# Mutating a nanobody against a Pseudomonas DUF4242 domain-containing protein

Target, the DUF4242 domain-containing protein: MKRYVIERHIPRAGQMNQAELAVAARHSHQVLKGLGGDIQWLHSYVTDDKLFCIYLAESPELIRRHAQISGFPADRITEVCNVLDAGHAAC

Starting nanobody, numbered sequentially along the chain: QVQLVESGGGVVQTGDSLMLSCTVSGHTSSISFMGWFRQTPRKQREFVAAIVNPTGVTIYGNSVKGRFTVSRDNAKNMVYLRMNSLKPEDTAVYFCAVKFTNNFRLLNPSDYDYWGQGTQVTVSS

A model of the two together, with the target as the first chain:
Amino acid sequence: MKRYVIERHIPRAGQMNQAELAVAARHSHQVLKGLGGDIQWLHSYVTDDKLFCIYLAESPELIRRHAQISGFPADRITEVCNVLDAGHAAC
Amino acid sequence: QVQLVESGGGVVQTGDSLMLSCTVSGHTSSISFMGWFRQTPRKQREFVAAIVNPTGVTIYGNSVKGRFTVSRDNAKNMVYLRMNSLKPEDTAVYFCAVKFTNNFRLLNPSDYDYWGQGTQVTVSS
């Protein structure tokens, strides 16, 4: 599977509380169950009006299908080539 | 354009059960969330429960969790609230509401697009 960043414009997303985040997560998880093992949600960054969702998927078409079923926008889907972190500085 | 009509309110005793219904009419395709709020005199509308389309995932207010169940029948354009183990504190006007915008700000009444007129529930000691 390849890693993707999905950008989702969701106005005032940063105002969601923990209960609202939990129901959003359960909704997404139910859609993912229906799509099978070729797509996996890792985590999301929730900002003021945009989500950056990190997925593993066999193709971007599966990510678009998840978005269609869940109703979450998938405004931009970008394949991740590498993850650069502080550990690279120690090499 | 959507119209909502609540029904099933009434006077019951502590410990009783009651089921509220909401008929949703008009342009009902693309409704993302269907929910219930309640209001007592001198207070703002309190979130009770909501159900997410199409998955049917639910969320409940803390004061009703474990006692109330929200459900829907999309073929009939109905949303229901089954209320068990009713307490005097549950006395309120109950409103159904729908939301088209698919974001998960569900607890604030100002984020909902269409509202019913409300039905009174009164729980006697």

All structures and outcomes here are computed predictions about the interface, not measurements.

## Step 1: V57Q/F104K

Q: Binder V57 rests on target V23 and R26, and binder F104 on target V23, A24, H27 and F72. What happens when both turn polar?

A: Predicted binding is much weaker, and no reliable pose emerges. Burying polar groups against this largely nonpolar patch is probably costly.

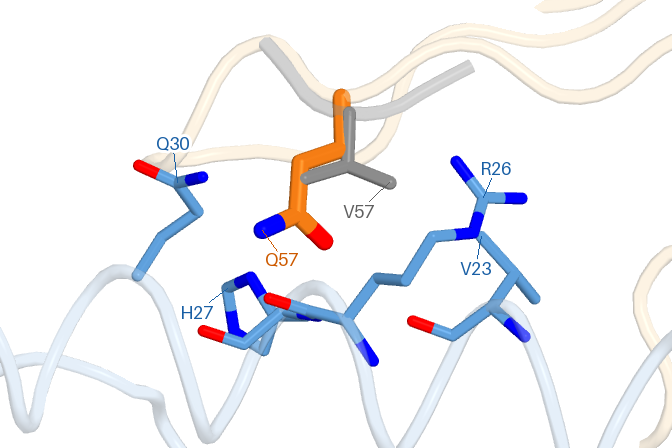
V57Q overlaid on the earlier pose near V23, R26 and H27, with the old side chain gray, the new orange and target residues blue. In every panel, a dashed line is a polar contact in that particular model; only those that persist from model to model count as bonds in the text.

## Step 2: V52P/F104Y

Q: Binder V52 leans on target H27, as does F104. How do proline and tyrosine fare?

A: Predicted binding is greatly reduced, with no trustworthy placement. Proline may distort CDR2, or the added hydroxyl may fit poorly.

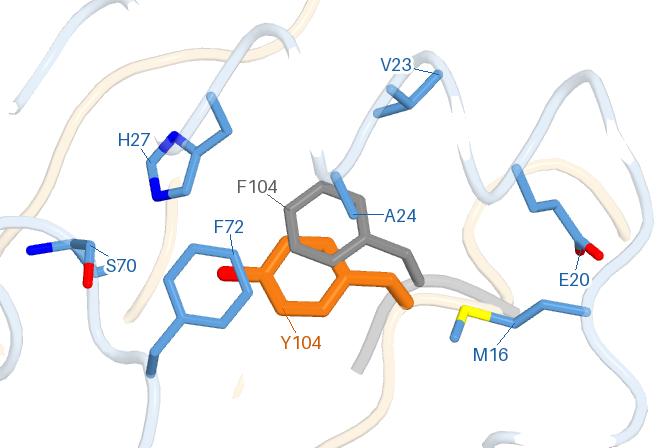
F104Y among target V23, A24, H27 and F72.

## Step 3: T58Y/F104Y

Q: Binder T58 hydrogen-bonds through its backbone to target R26. What if it and the packed F104 both become tyrosine?

A: Again, predicted binding is far weaker. Y58 keeps the backbone bond, while Y104 keeps its packing, reaches target M16 and hydrogen-bonds to H27. These contacts do not explain the loss. F104Y is a suspect in both steps, but never appears alone.

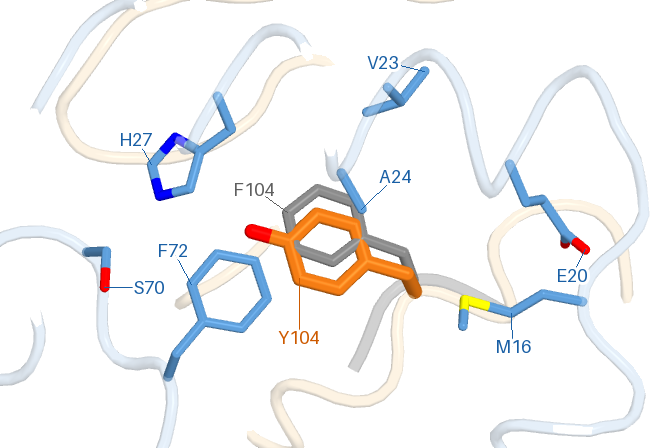
F104Y beside target M16, H27 and F72.

## Step 4: N53L/L106A

Q: Binder N53 grazes target H27, and binder L106 bonds to target E20 through its backbone. Do their side chains matter?

A: Predicted binding is reduced. A106 keeps the bond and L53 remains peripheral, but binder F104 shifts from target V23 and H27 toward I10 and M16. The mutations may unseat that ring indirectly.

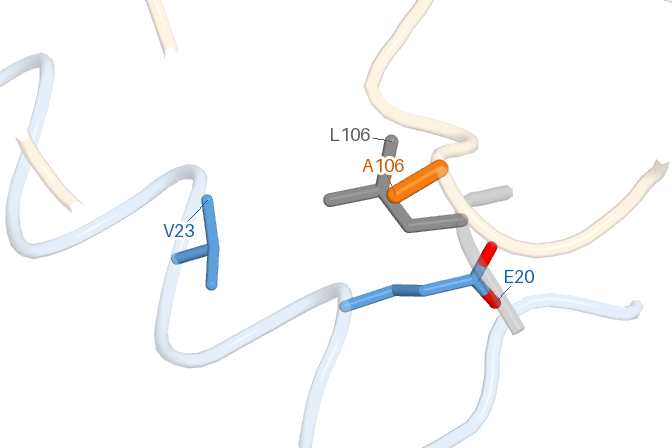
L106A near target E20 and V23.

## Step 5: F104G/L106W

Q: Binder F104 fills the patch around target A24, while L106 offers E20 a backbone bond. What does moving the aromatic bulk to 106 do?

A: It leaves predicted binding weaker. W106 covers target A19, E20 and V23 without that bond, and G104 hardly reaches anything. The new packing apparently cannot replace what is lost.

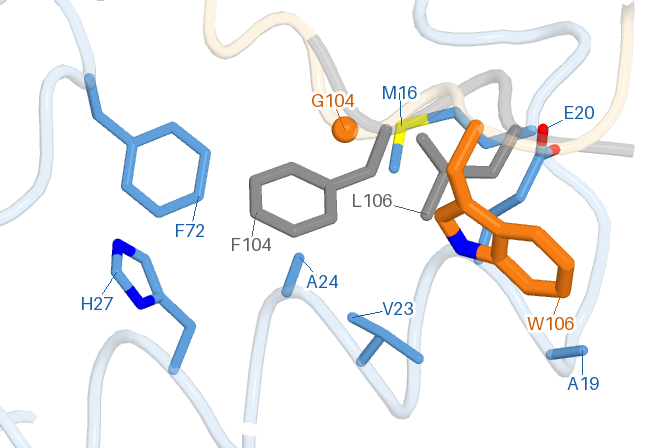
F104G/L106W with target A19, E20, V23 and F72.

## Step 6: N102Y/F104L

Q: Binder N102 hydrogen-bonds to the backbone of target S70 and G71, near F104's patch. How do tyrosine and leucine compare?

A: Predicted binding is reduced. Y102 packs there without the bonds, and L104 retains only target A24 and F72. Leucine may be too small to span the patch.

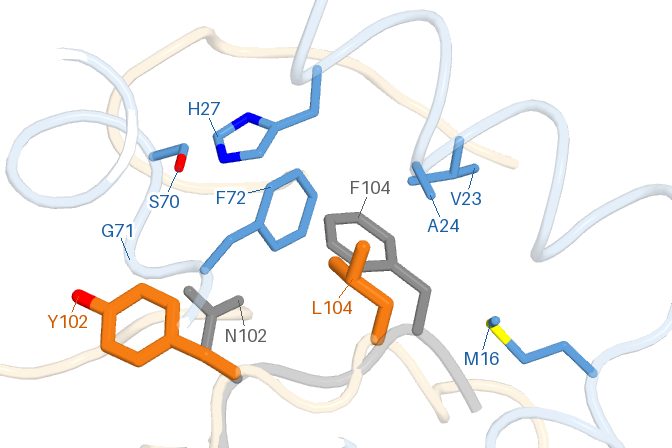
N102Y/F104L near target A24, S70, G71 and F72.

## Step 7: N102K/N103D

Q: Binder N102 bonds to the target's S70–G71 backbone, and binder N103 touches target I10. What follows from charging both?

A: Predicted binding is improved, and this becomes the working design. K102 keeps the S70 bond and G71 packing, D103 only brushes I10 and M16, and binder D111 loses its salt bridge to target R12. The contacts offer no clear reason for the gain.

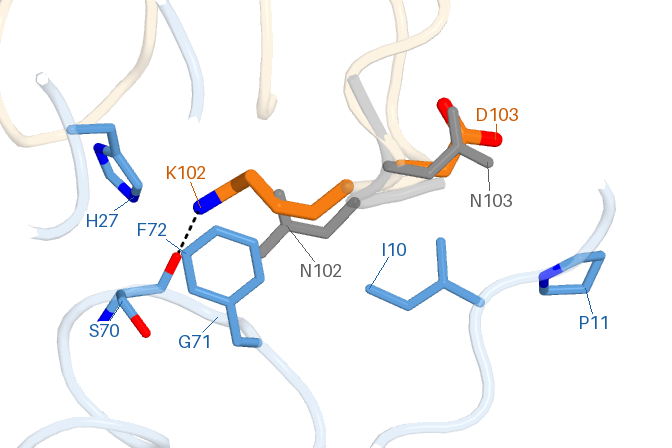
N102K/N103D near target I10, S70 and G71.

## Step 8: R105L/L107S

Q: Binder R105 lies against target R12, and binder L107 packs on target E20 and bonds to it through the backbone. What do leucine and serine change?

A: Predicted binding is stronger, so both are carried forward. L105 packs on target R12, Q15 and M16, S107 adds a side-chain hydrogen bond to E20, and binder D103 and D111 form salt bridges with R12. Removing a repulsive pairing and giving E20 another donor could both help, although binder K99 now sits near R12.

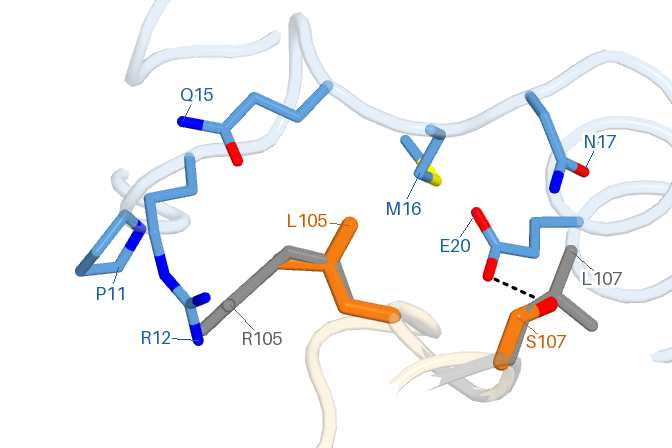
R105L/L107S with target R12, Q15, M16 and E20.

## Step 9: P54S/T55V

Q: Binder P54 skims target H27 and I69, while binder T55 hydrogen-bonds to H27 and packs on H27 and Q30. What comes of serine and valine?

A: Predicted binding is sharply reduced. S54 stays marginal, and V55 packs as before but cannot hydrogen-bond. The missing hydroxyl, or a looser loop without proline, may be responsible.

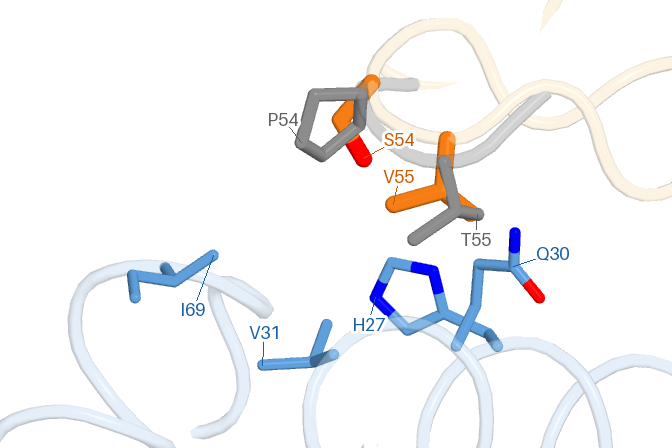
P54S/T55V near target H27, Q30 and I69.

## Step 10: P54I/K102V

Q: Binder P54 sits at the rim by target I69, and binder K102 bonds to the backbone of target S70. What if both become branched and nonpolar?

A: Predicted binding is essentially unchanged, and the working design stays. I54 just reaches I69, while V102 trades the bond for packing on target G71 and F72. Both positions seem tolerant, unless opposing effects cancel.

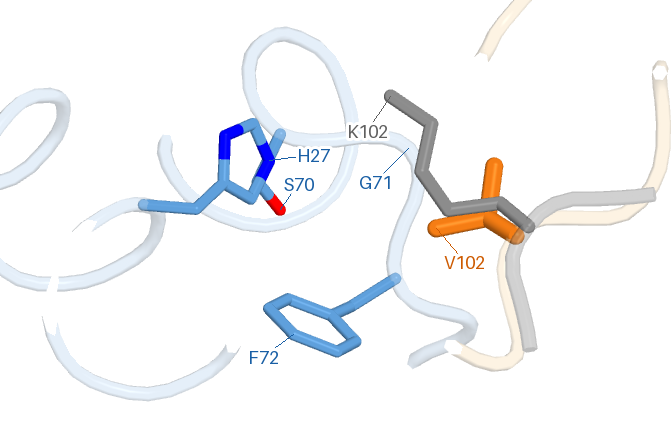
K102V beside target S70, G71 and F72.

## Step 11: L105Q/L106Q

Q: Binder L105 packs on target R12, Q15 and M16, and L106 makes its backbone bond to E20. How does glutamine do at both?

A: Predicted binding is much weaker. Q105 hydrogen-bonds to R12 and the backbone of target P11 but leaves Q15, while Q106 keeps its bond and touches V23. The new bonds may not repay the cost of stripping water from two amides.

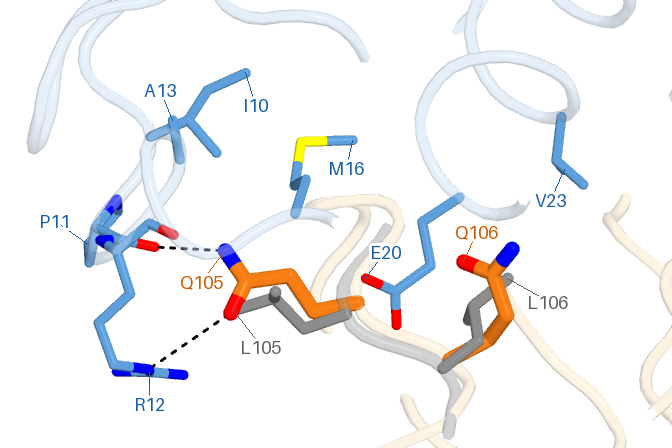
L105Q/L106Q near target P11, R12, M16 and E20.

## Step 12: L106Y/S107D

Q: Binder L106 and S107 both hydrogen-bond to target E20. What happens with tyrosine and aspartate?

A: Predicted binding is heavily reduced. Y106 packs on target E20 and V23, but the hydrogen bonds vanish and D107 puts a negative charge beside E20. Repulsion is a likely contributor, and binder V57 and I59 also lose packing on that helix.

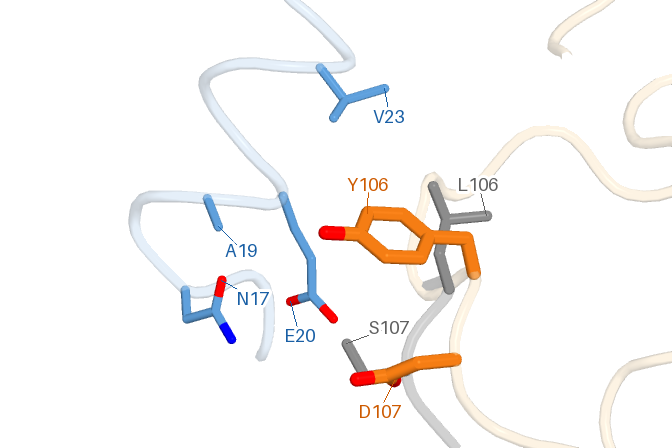
L106Y/S107D with target A19, E20 and V23.

## Step 13: T55N/D103Y

Q: Binder T55 bonds to and packs on target H27, and binder D103 pairs with target R12. How do asparagine and tyrosine perform?

A: They make predicted binding far weaker. N55 hydrogen-bonds to H27 and Q30 but no longer packs on H27, and Y103 swaps the salt bridge for contact with target I10 and P11. Either loss could matter.

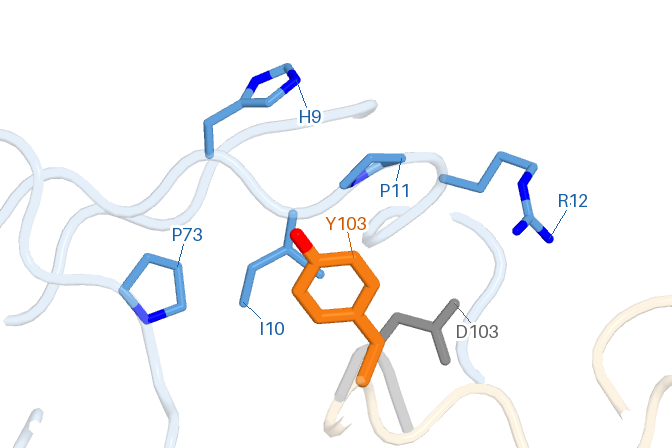
D103Y near target I10, P11 and R12.

## Step 14: T55S/L105W

Q: Binder T55 sits on target H27 and Q30, and binder L105 on R12, Q15 and M16. What if the first shrinks and the second grows?

A: Predicted binding is greatly reduced. S55 keeps threonine's contacts, and W105 adds target E20 and a bond to the P11 backbone, but binder D103 loses its R12 salt bridge. Tryptophan may crowd this corner, or threonine's methyl may matter.

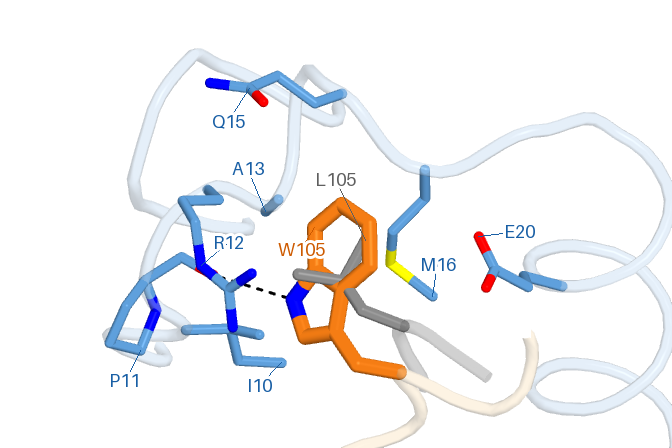
L105W among target P11, R12, M16 and E20.

## Step 15: N108R/D111E

Q: Binder N108 has no lasting target contact, and binder D111 pairs with target R12. What do longer side chains bring?

A: Predicted binding is improved, and both join the working design. R108 packs on and hydrogen-bonds to target Q15, while E111 keeps the salt bridge. The Q15 contact may outweigh R108's closeness to the positive R12 and the loss of binder K102's bond to S70.

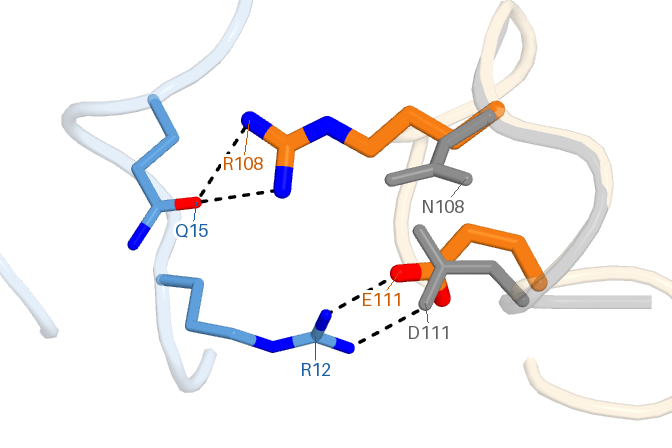
N108R/D111E with target R12 and Q15.

## Step 16: T55Y/L106H

Q: Binder T55 hydrogen-bonds to target H27, and binder L106 to target E20. How do rings fare here?

A: Predicted binding is far weaker, and no dependable pose is found. Tyrosine may be too bulky beside H27 and Q30, though histidine could also contribute.

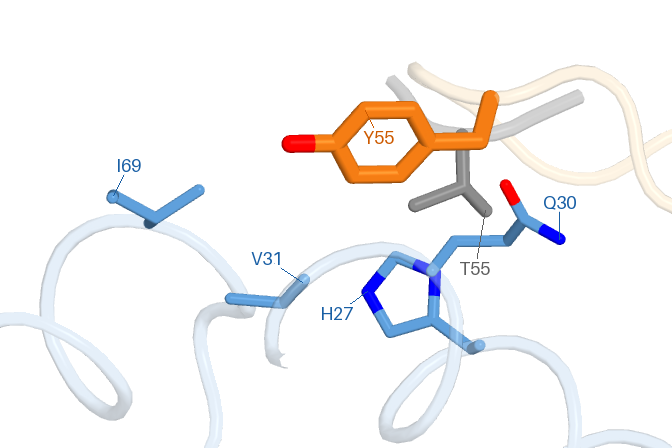
T55Y near target H27, Q30 and V31.

## The final design

The best design carries N102K/N103D/R105L/L107S/N108R/D111E. Its predicted binding is much stronger than at the start, with a confidently modelled interface.

Final sequence: QVQLVESGGGVVQTGDSLMLSCTVSGHTSSISFMGWFRQTPRKQREFVAAIVNPTGVTIYGNSVKGRFTVSRDNAKNMVYLRMNSLKPEDTAVYFCAVKFTKDFLLSRPSEYDYWGQGTQVTVSS

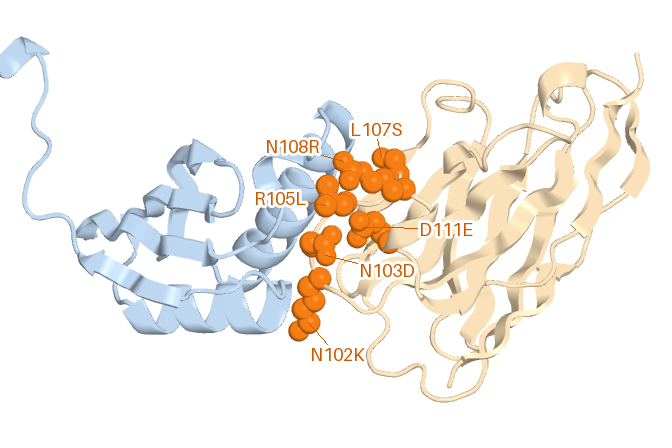
The final complex, with the target pale blue, the binder pale orange and the mutated side chains as orange spheres.

## What this target wants

Mutations came in pairs, so individual preferences are inferences. The predictions favor phenylalanine at binder 104, against target V23, A24, H27 and F72. Along the same helix, they favor keeping binder V52, V57 and I59 for packing, T58's backbone bond to R26, and a threonine at 55 that both bonds to and packs on H27.

Target E20 suits hydrogen-bond donors: the backbone of binder L106 and S107, plus the serine hydroxyl. Around target R12 and Q15, the predictions favor leucine at 105, arginine at 108 and an acid at 111. Binder D103 is retained, though its salt bridge is not a steady contact in the final model. Positions 54 and 102 appear more forgiving.

The predictions argue against an acid beside E20, an arginine at 105 pressed on R12, and replacing T55, F104 or L106. Extra hydrogen bonds or bulk do not by themselves mean stronger predicted binding.